How does a small helical protein grip a surface where greasy phenylalanine and proline rings lie beside charged arginine, lysine and glutamate side chains? It has to cover the rings while compensating polar groups for the water they lose. That is the problem posed by this target, the small zinc finger protein HVO-2753-like zinc-binding pocket domain-containing protein from the TACK group.

The target sequence, possibly one domain of the protein: MAVQPRKIDVYDYVHPPRCTSCGRIVEPGSTATRFPCPNCGEVEIWRCSRCRKQGATYTCPNCGFTGP

The starting design, a 94-residue minibinder: GNPEKDKAANVIVVLVATLMVKSGKDYSELLRMVNAADEFSEKEIREMRREIVRFLVKNGLKKEMRSTLEYMRENNSKYDREVAEAFLKELDAQ

Backbone model:
């Protein structure tokens, strides 16, 4: 059984964001945007450009605001 | 479509949605136009930026929208940052 030597690990795992409208993972370099909820301003919304173009709604998990 | 122009639309939609919530006015037609457009010219983007900022200032939302734009500048990719910076510059000019 071949075992490769472990490198010293100095990196953090990134928790990938998900589009609040469709749930798809937002990939690095994508056109998705993060912004504060337009109603409460207390939480971050992620929205991919596909959902924006389609007019898909999102629901703020904090205040229930449903937006474009 | 040009991804750079998609990024401008993303910022514009957020600002228009916030304007609708905070003013109580219906800008749904504007949102549909922005979302349906395949591309905007640089001139169209500049004109929309000026008008959106004018409405924000007129509705007393300058300070609140500055907060949102600063958040988007600090927490998004370089491309969204550049768009947010252009809006901040316009906001400061008015």
């Amino acid at each position: 059984m071949a075992v490769q030597p472990r490198k010293i690990d100095v990196y953090d795992y990134v928790h990938p964001p998900r589009c609040t409208s469709c749930g798809r993972i937002v990939e690095p370099g994508s056109t998705a945007t993060r912004f504060p909820c337009p109603n409460c301003g207390e939480v971050e919304i992620w929205r991919c450009s596909r959902c924006r173009k389609q007019g898909a709604t999102y629901t703020c998990p904090n205040c229930g605001f449903t937006g474009p | 479509g040009n991804p750079e122009k998609d990024k401008a639309a993303n910022v514009i939609v957020v600002l228009v949605a916030t304007l609708m919530v905070k003013s109580g006015k219906d800008y749904s037609e504007l949102l549909r136009m922005v979302n349906a457009a395949d591309e905007f010219s640089e001139k169209e983007i500049r004109e929309m930026r000026r008008e959106i900022v004018r409405f924000l200032v007129k509705n007393g939302l300058k300070k609140e929208m500055r907060s949102t734009l600063e958040y988007m500048r600090e927490n998004n990719s370089k491309y969204d940052r550049e768009v947010a910076e252009a809006f901040l510059k316009e906001l400061d000019a008015q």

All structures and outcomes here are computed, and none has been confirmed by experiment. Every mutation is in the binder, and each mutant is built from and compared with the current lead, initially the starting design.

Is Asn35Arg/Asp80Ala likely to strengthen binding?

Result: No, it probably weakens it greatly. In the lead, binder Asn35 on helix 2 grazes target Arg52, Lys53 and Gly55, while Asp80 on helix 5 hydrogen-bonds to target Thr33. Alanine cannot keep that bond, but the mutant has no reliable pose, and neither mutation can be blamed alone.

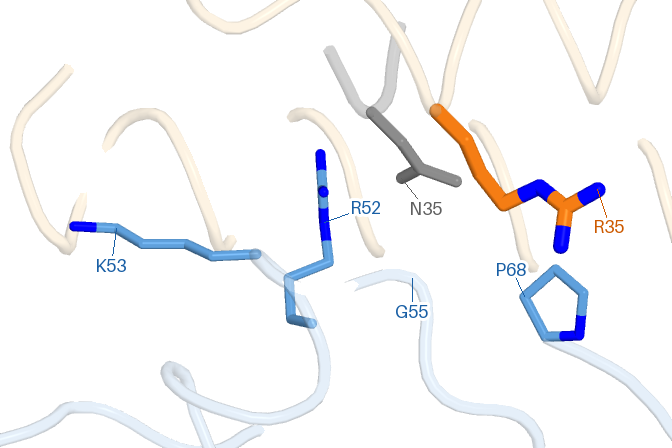
Asn35Arg near target Arg52, Lys53 and Gly55, with the old side chain gray, the new one orange and target residues blue. These views use one predicted model apiece and draw its polar contacts as dashes; only those that persist from model to model count as bonds in the text.

How does Asp6Ala affect the binder's recognition of the target?

Result: Recognition is predicted to suffer severely. Asp6 on binder helix 1 forms salt bridges with target Arg52 and Lys53. Alanine leaves these positive charges without their partner, which may explain why no convincing complex emerges.

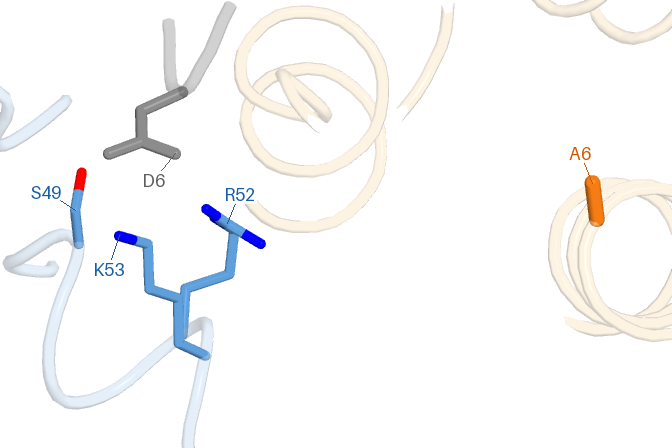
Asp6Ala laid onto the lead's pose, with target Ser49, Arg52 and Lys53.

Relative to the current lead, would Val14Ile be expected to raise or lower binding?

Result: Lower it, most likely. Val14 on binder helix 1 rests against target Phe35. Isoleucine is also hydrophobic but one carbon larger, so space may be tight, although the mutant's placement is too uncertain to show a clash.

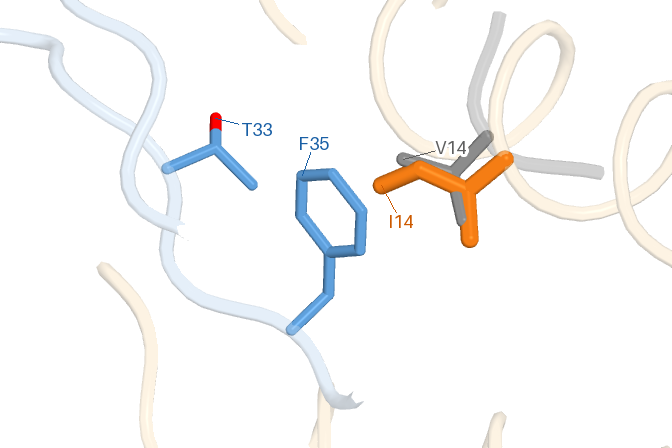
Val14Ile beside target Thr33 and Phe35.

Would Val34Asp/Asn35Asp hurt how this binder sticks to the target?

Result: Yes, it is predicted to hurt. Both positions on binder helix 2 skim target Arg52. Acids might seem suited to that neighbor, yet no dependable pose results. Adjacent carboxylates may cost more to strip of water than they recover in attraction; their separate effects are unknown.

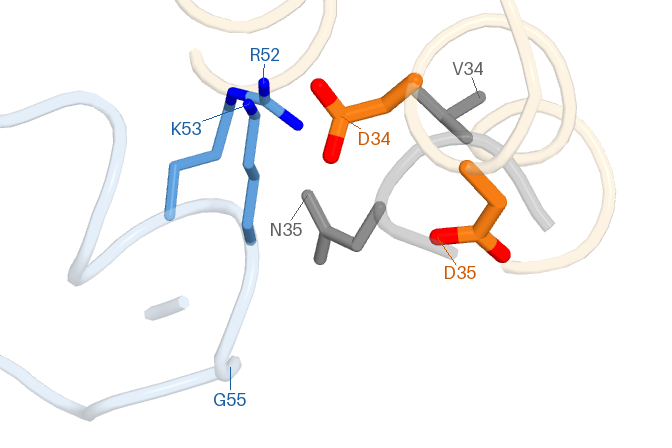
Val34Asp/Asn35Asp laid onto the lead's pose, with target Arg52, Lys53 and Gly55.

Is Val14Trp likely to strengthen binding?

Result: No, it probably weakens it sharply. A bulky indole replaces the compact valine against target Phe35, and the binder finds no settled position. Tryptophan fares worse than isoleucine, which supports the idea of a size limit.

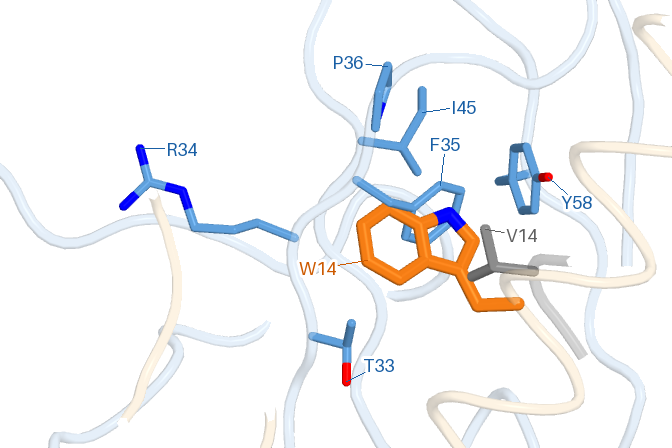
Val14Trp laid onto the lead's pose, with target Thr33, Phe35, Pro36 and Tyr58.

What does Tyr71His/Asn75Asp do to recognition of the target?

Result: Predicted recognition suffers badly. On binder helix 4, Tyr71 lies against target Phe35 and Pro36 and hydrogen-bonds to target Glu44, while the backbone of binder Asn75 bonds to target Arg34. Histidine offers less surface and reach, and aspartate adds a charge. Either could matter, and there is no trustworthy pose to consult.

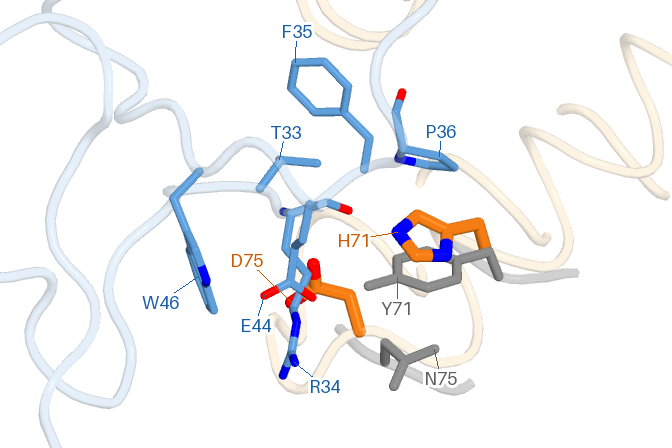
Tyr71His/Asn75Asp laid onto the lead's pose, with target Arg34, Phe35, Pro36 and Glu44.

Would Asn75Glu be expected to raise or lower binding?

Result: Lower it, most likely by a wide margin. Binder Asn75 leans on target Arg34, so glutamate might have supplied a salt bridge. Instead the complex becomes ill-defined, for reasons the contacts do not reveal. A nearby opposite charge does not guarantee a useful pairing.

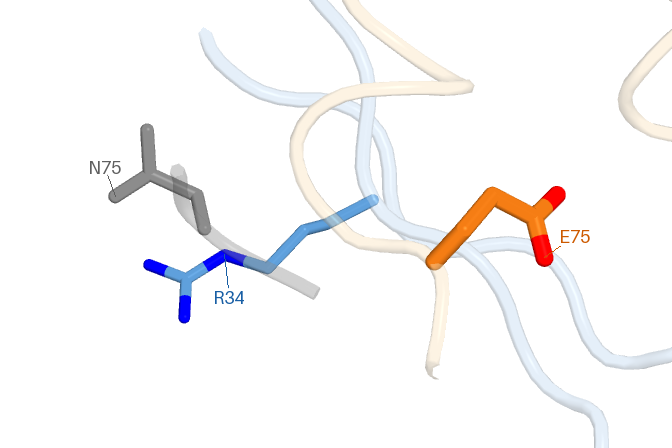
Asn75Glu laid onto the lead's pose, with target Arg34.

Would Ala17Thr hurt the binder's hold on the target?

Result: No, it is expected to help. Ala17 on binder helix 1 touches only target Pro68. Threonine keeps that contact, reaches target Pro38 and Phe65, and hydrogen-bonds to the Pro68 backbone. Its methyl and hydroxyl groups seem to suit a nonpolar patch with exposed backbone. This mutant becomes the current lead.

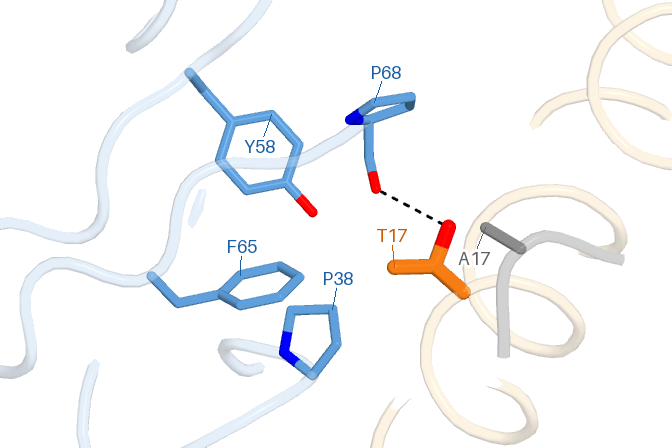
Ala17Thr among target Pro38, Tyr58, Phe65 and Pro68.

Is Gly1Ser/Thr18Leu likely to strengthen binding?

Result: Yes, it is predicted to. Binder position 1 makes no lasting target contact as either residue. On helix 1, Thr18 only brushes target Pro38, whereas leucine settles against its ring. Better hydrophobic packing is a plausible cause, though neither mutation is tested alone. Both are carried forward.

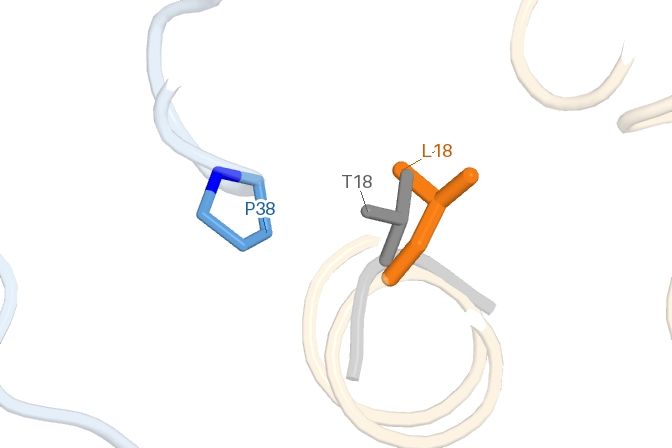
Thr18Leu beside target Pro38.

How does Asn35Arg by itself affect recognition?

Result: Recognition is predicted to suffer. In the current lead, binder Asn35 touches and hydrogen-bonds to target Arg52. Arginine bonds instead to the backbone of target Gly55, and Arg52 trades packing with binder Val13 for packing with binder Asn10. A positive side chain is probably a poor partner for this basic patch.

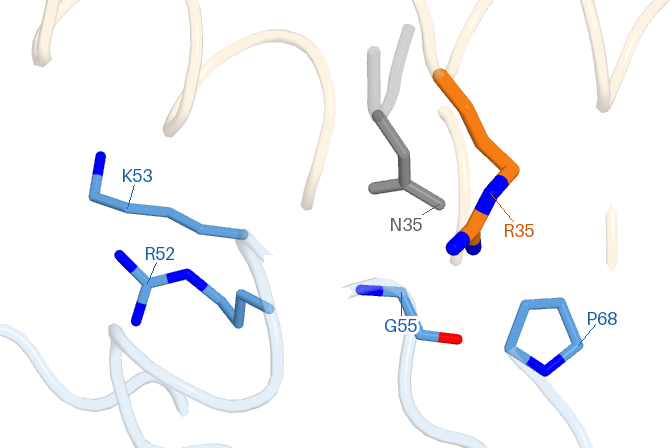
Asn35Arg with target Arg52, Lys53, Gly55 and Pro68.

Relative to the current lead, would Asn76Tyr raise or lower binding?

Result: A steep drop is expected. From a binder loop, Asn76 nestles against target Thr33 and Arg34 and hydrogen-bonds to the Arg34 backbone. The mutant cannot be placed with confidence; a large ring presumably cannot reproduce the small amide's close fit.

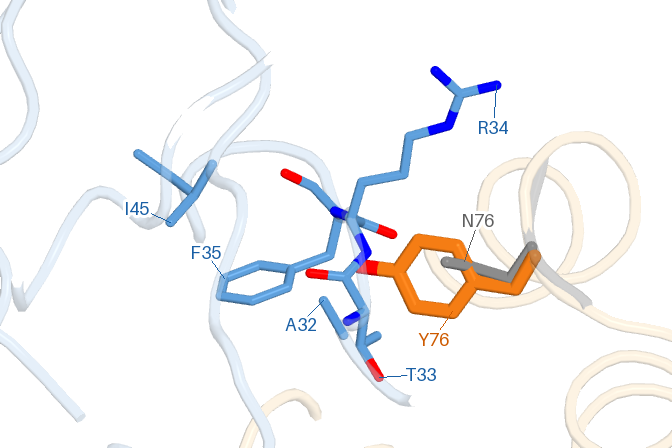
Asn76Tyr laid onto the lead's pose, with target Thr33, Arg34 and Phe35.

Would Lys7Ala hurt how the binder sticks?

Result: No, it is actually predicted to help. Lys7 on binder helix 1 lies against target Thr31, and alanine gives up that contact. Elsewhere, binder Val21 gains packing with target Pro38, and binder Asn35 bonds to the backbone of target Arg52. Removing a long, positive side chain may let the binder seat better. The mutation joins the lead.

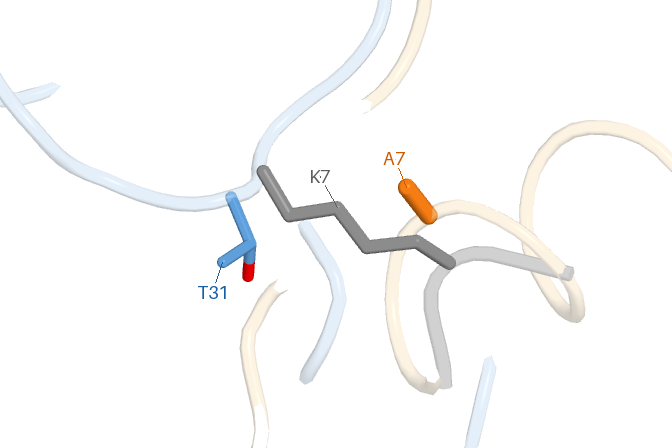
Lys7Ala near target Thr31.

Is Val34Ala likely to strengthen binding?

Result: Yes, modelled binding improves. Valine and alanine alike scarcely reach target Arg52, so the effect looks indirect. One turn along helix 2, binder Asp38 gains packing and a salt bridge with Arg52. Binder Asn35 now bonds to Arg52 through its own backbone, replacing its earlier bonds, and binder Thr17 loses its bond to target Pro68. The smaller residue may permit a favorable rearrangement, and it is kept.

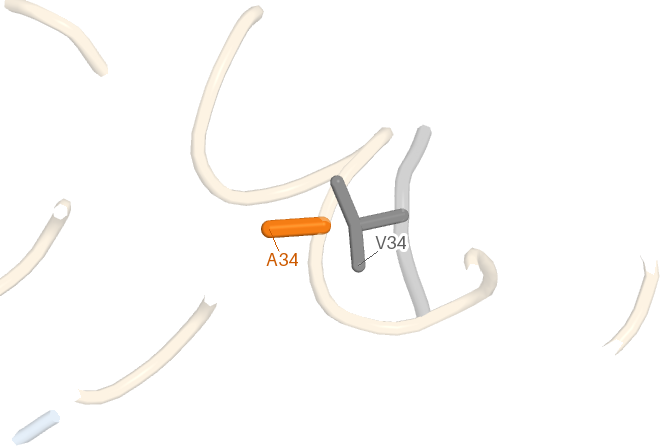
Val34Ala, with no target residue close enough to be drawn.

What is the effect of Leu31Arg on recognition?

Result: Predicted recognition suffers. Leu31 on binder helix 2 covers target Pro68, whereas arginine finds no stable partner. Binder Asn10 also loses hydrogen bonds to target Thr33 and Ser49, although binder Asn76 gains one to Thr33. The proline ring appears to prefer a hydrocarbon neighbor.

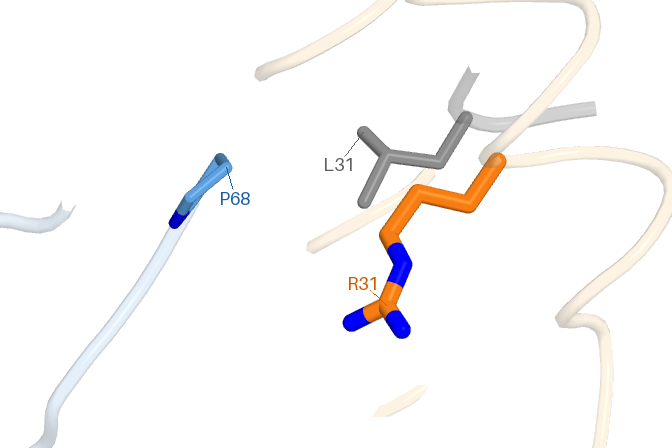
Leu31Arg near target Pro68.

Would Asn75Leu be expected to raise or lower binding?

Result: Lower it, most likely. Leucine still touches target Arg34, but the hydrogen bond from the binder backbone disappears. Binder Tyr71 gains contact with Arg34, and binder Val13 replaces Leu31 against target Pro68. Since leucine has the same backbone atoms, the lost bond suggests a shift in local geometry.

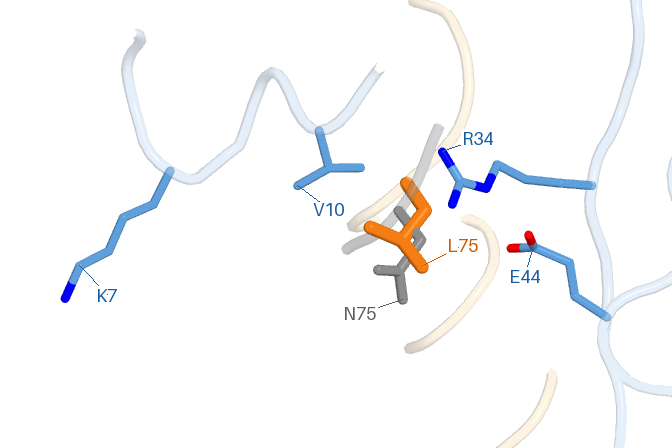
Asn75Leu with target Lys7, Val10, Arg34 and Glu44.

Would Asn75Tyr hurt the binder's grip?

Result: No, it is predicted to have no real effect. Tyrosine retains both the packing and the backbone hydrogen bond with target Arg34, and binder Thr68 picks up contact with target Pro36. The comparison with leucine suggests that keeping this bond matters more than side-chain size. The lead retains Asn75.

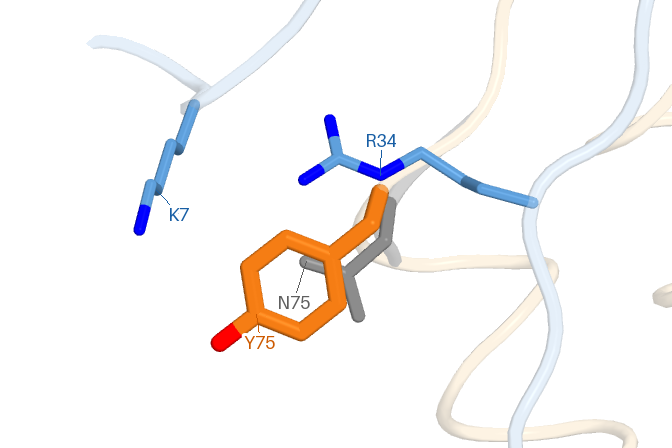
Asn75Tyr with target Lys7 and Arg34.

Is Asp38Tyr likely to strengthen binding?

Result: No, it probably weakens it greatly. In the lead, Asp38 on binder helix 2 forms salt bridges with target Arg52 and Lys53; tyrosine merely rests against Lys53. Binder Asn10 also loses its bond to target Ser49, and binder Val13 and Leu31 lose packing. A new bond from binder Asn76 to target Thr33 apparently cannot make up for these losses.

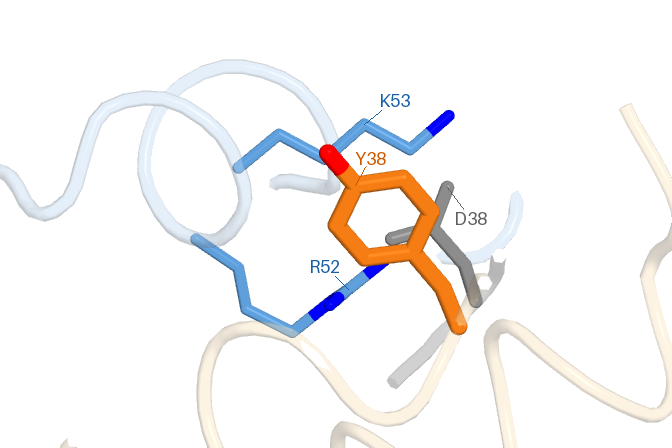
Asp38Tyr beside target Arg52 and Lys53.

The best design overall carries Gly1Ser/Lys7Ala/Ala17Thr/Thr18Leu/Val34Ala. It is predicted to bind far better than the start, with a confidently modelled interface.

Its sequence: SNPEKDAAANVIVVLVTLLMVKSGKDYSELLRMANAADEFSEKEIREMRREIVRFLVKNGLKKEMRSTLEYMRENNSKYDREVAEAFLKELDAQ

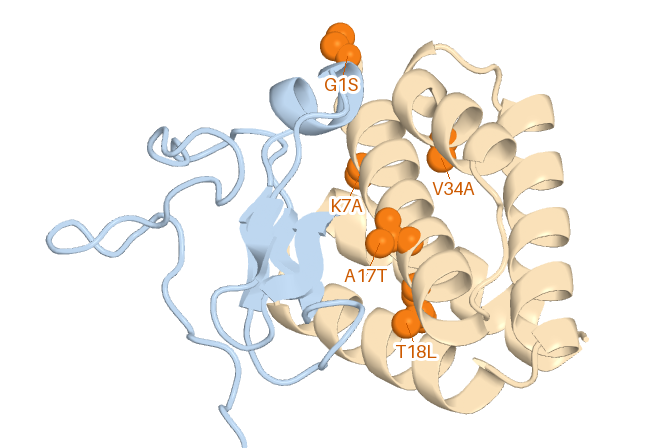
The whole final complex, with the target pale blue, the binder pale orange and side chains that differ from the start as orange spheres.

For this target, the predictions favor a closely fitted hydrophobic center. Compact binder Val14, together with Met72 and Tyr71, covers target Phe35, and the tyrosine also bonds to target Glu44. Binder Thr17, Leu18, Val21 and Leu31 supply small to medium side chains for the patch formed by target Pro38, Phe65 and Pro68.

Around that center, they favor precisely placed polar groups. Aspartates at binder positions 6 and 38 meet the basic patch of target Arg52 and Lys53. The short side chains of binder Asn10, Asn76 and Asp80 hydrogen-bond along the target stretch from Thr31 to Arg34. Binder position 75 accepts asparagine or tyrosine, both of which preserve its backbone bond, while alanine does well at the peripheral positions 7 and 34.

The predictions argue against enlarging binder Val14 or Asn76, removing the acid at 6 or 38, placing arginine at 31 or 35, and putting leucine at 75. They also discourage adding acids simply because a target arginine is near, as with glutamate at 75 or paired aspartates at 34 and 35. Charge appears to help only where the geometry lets it meet its partner.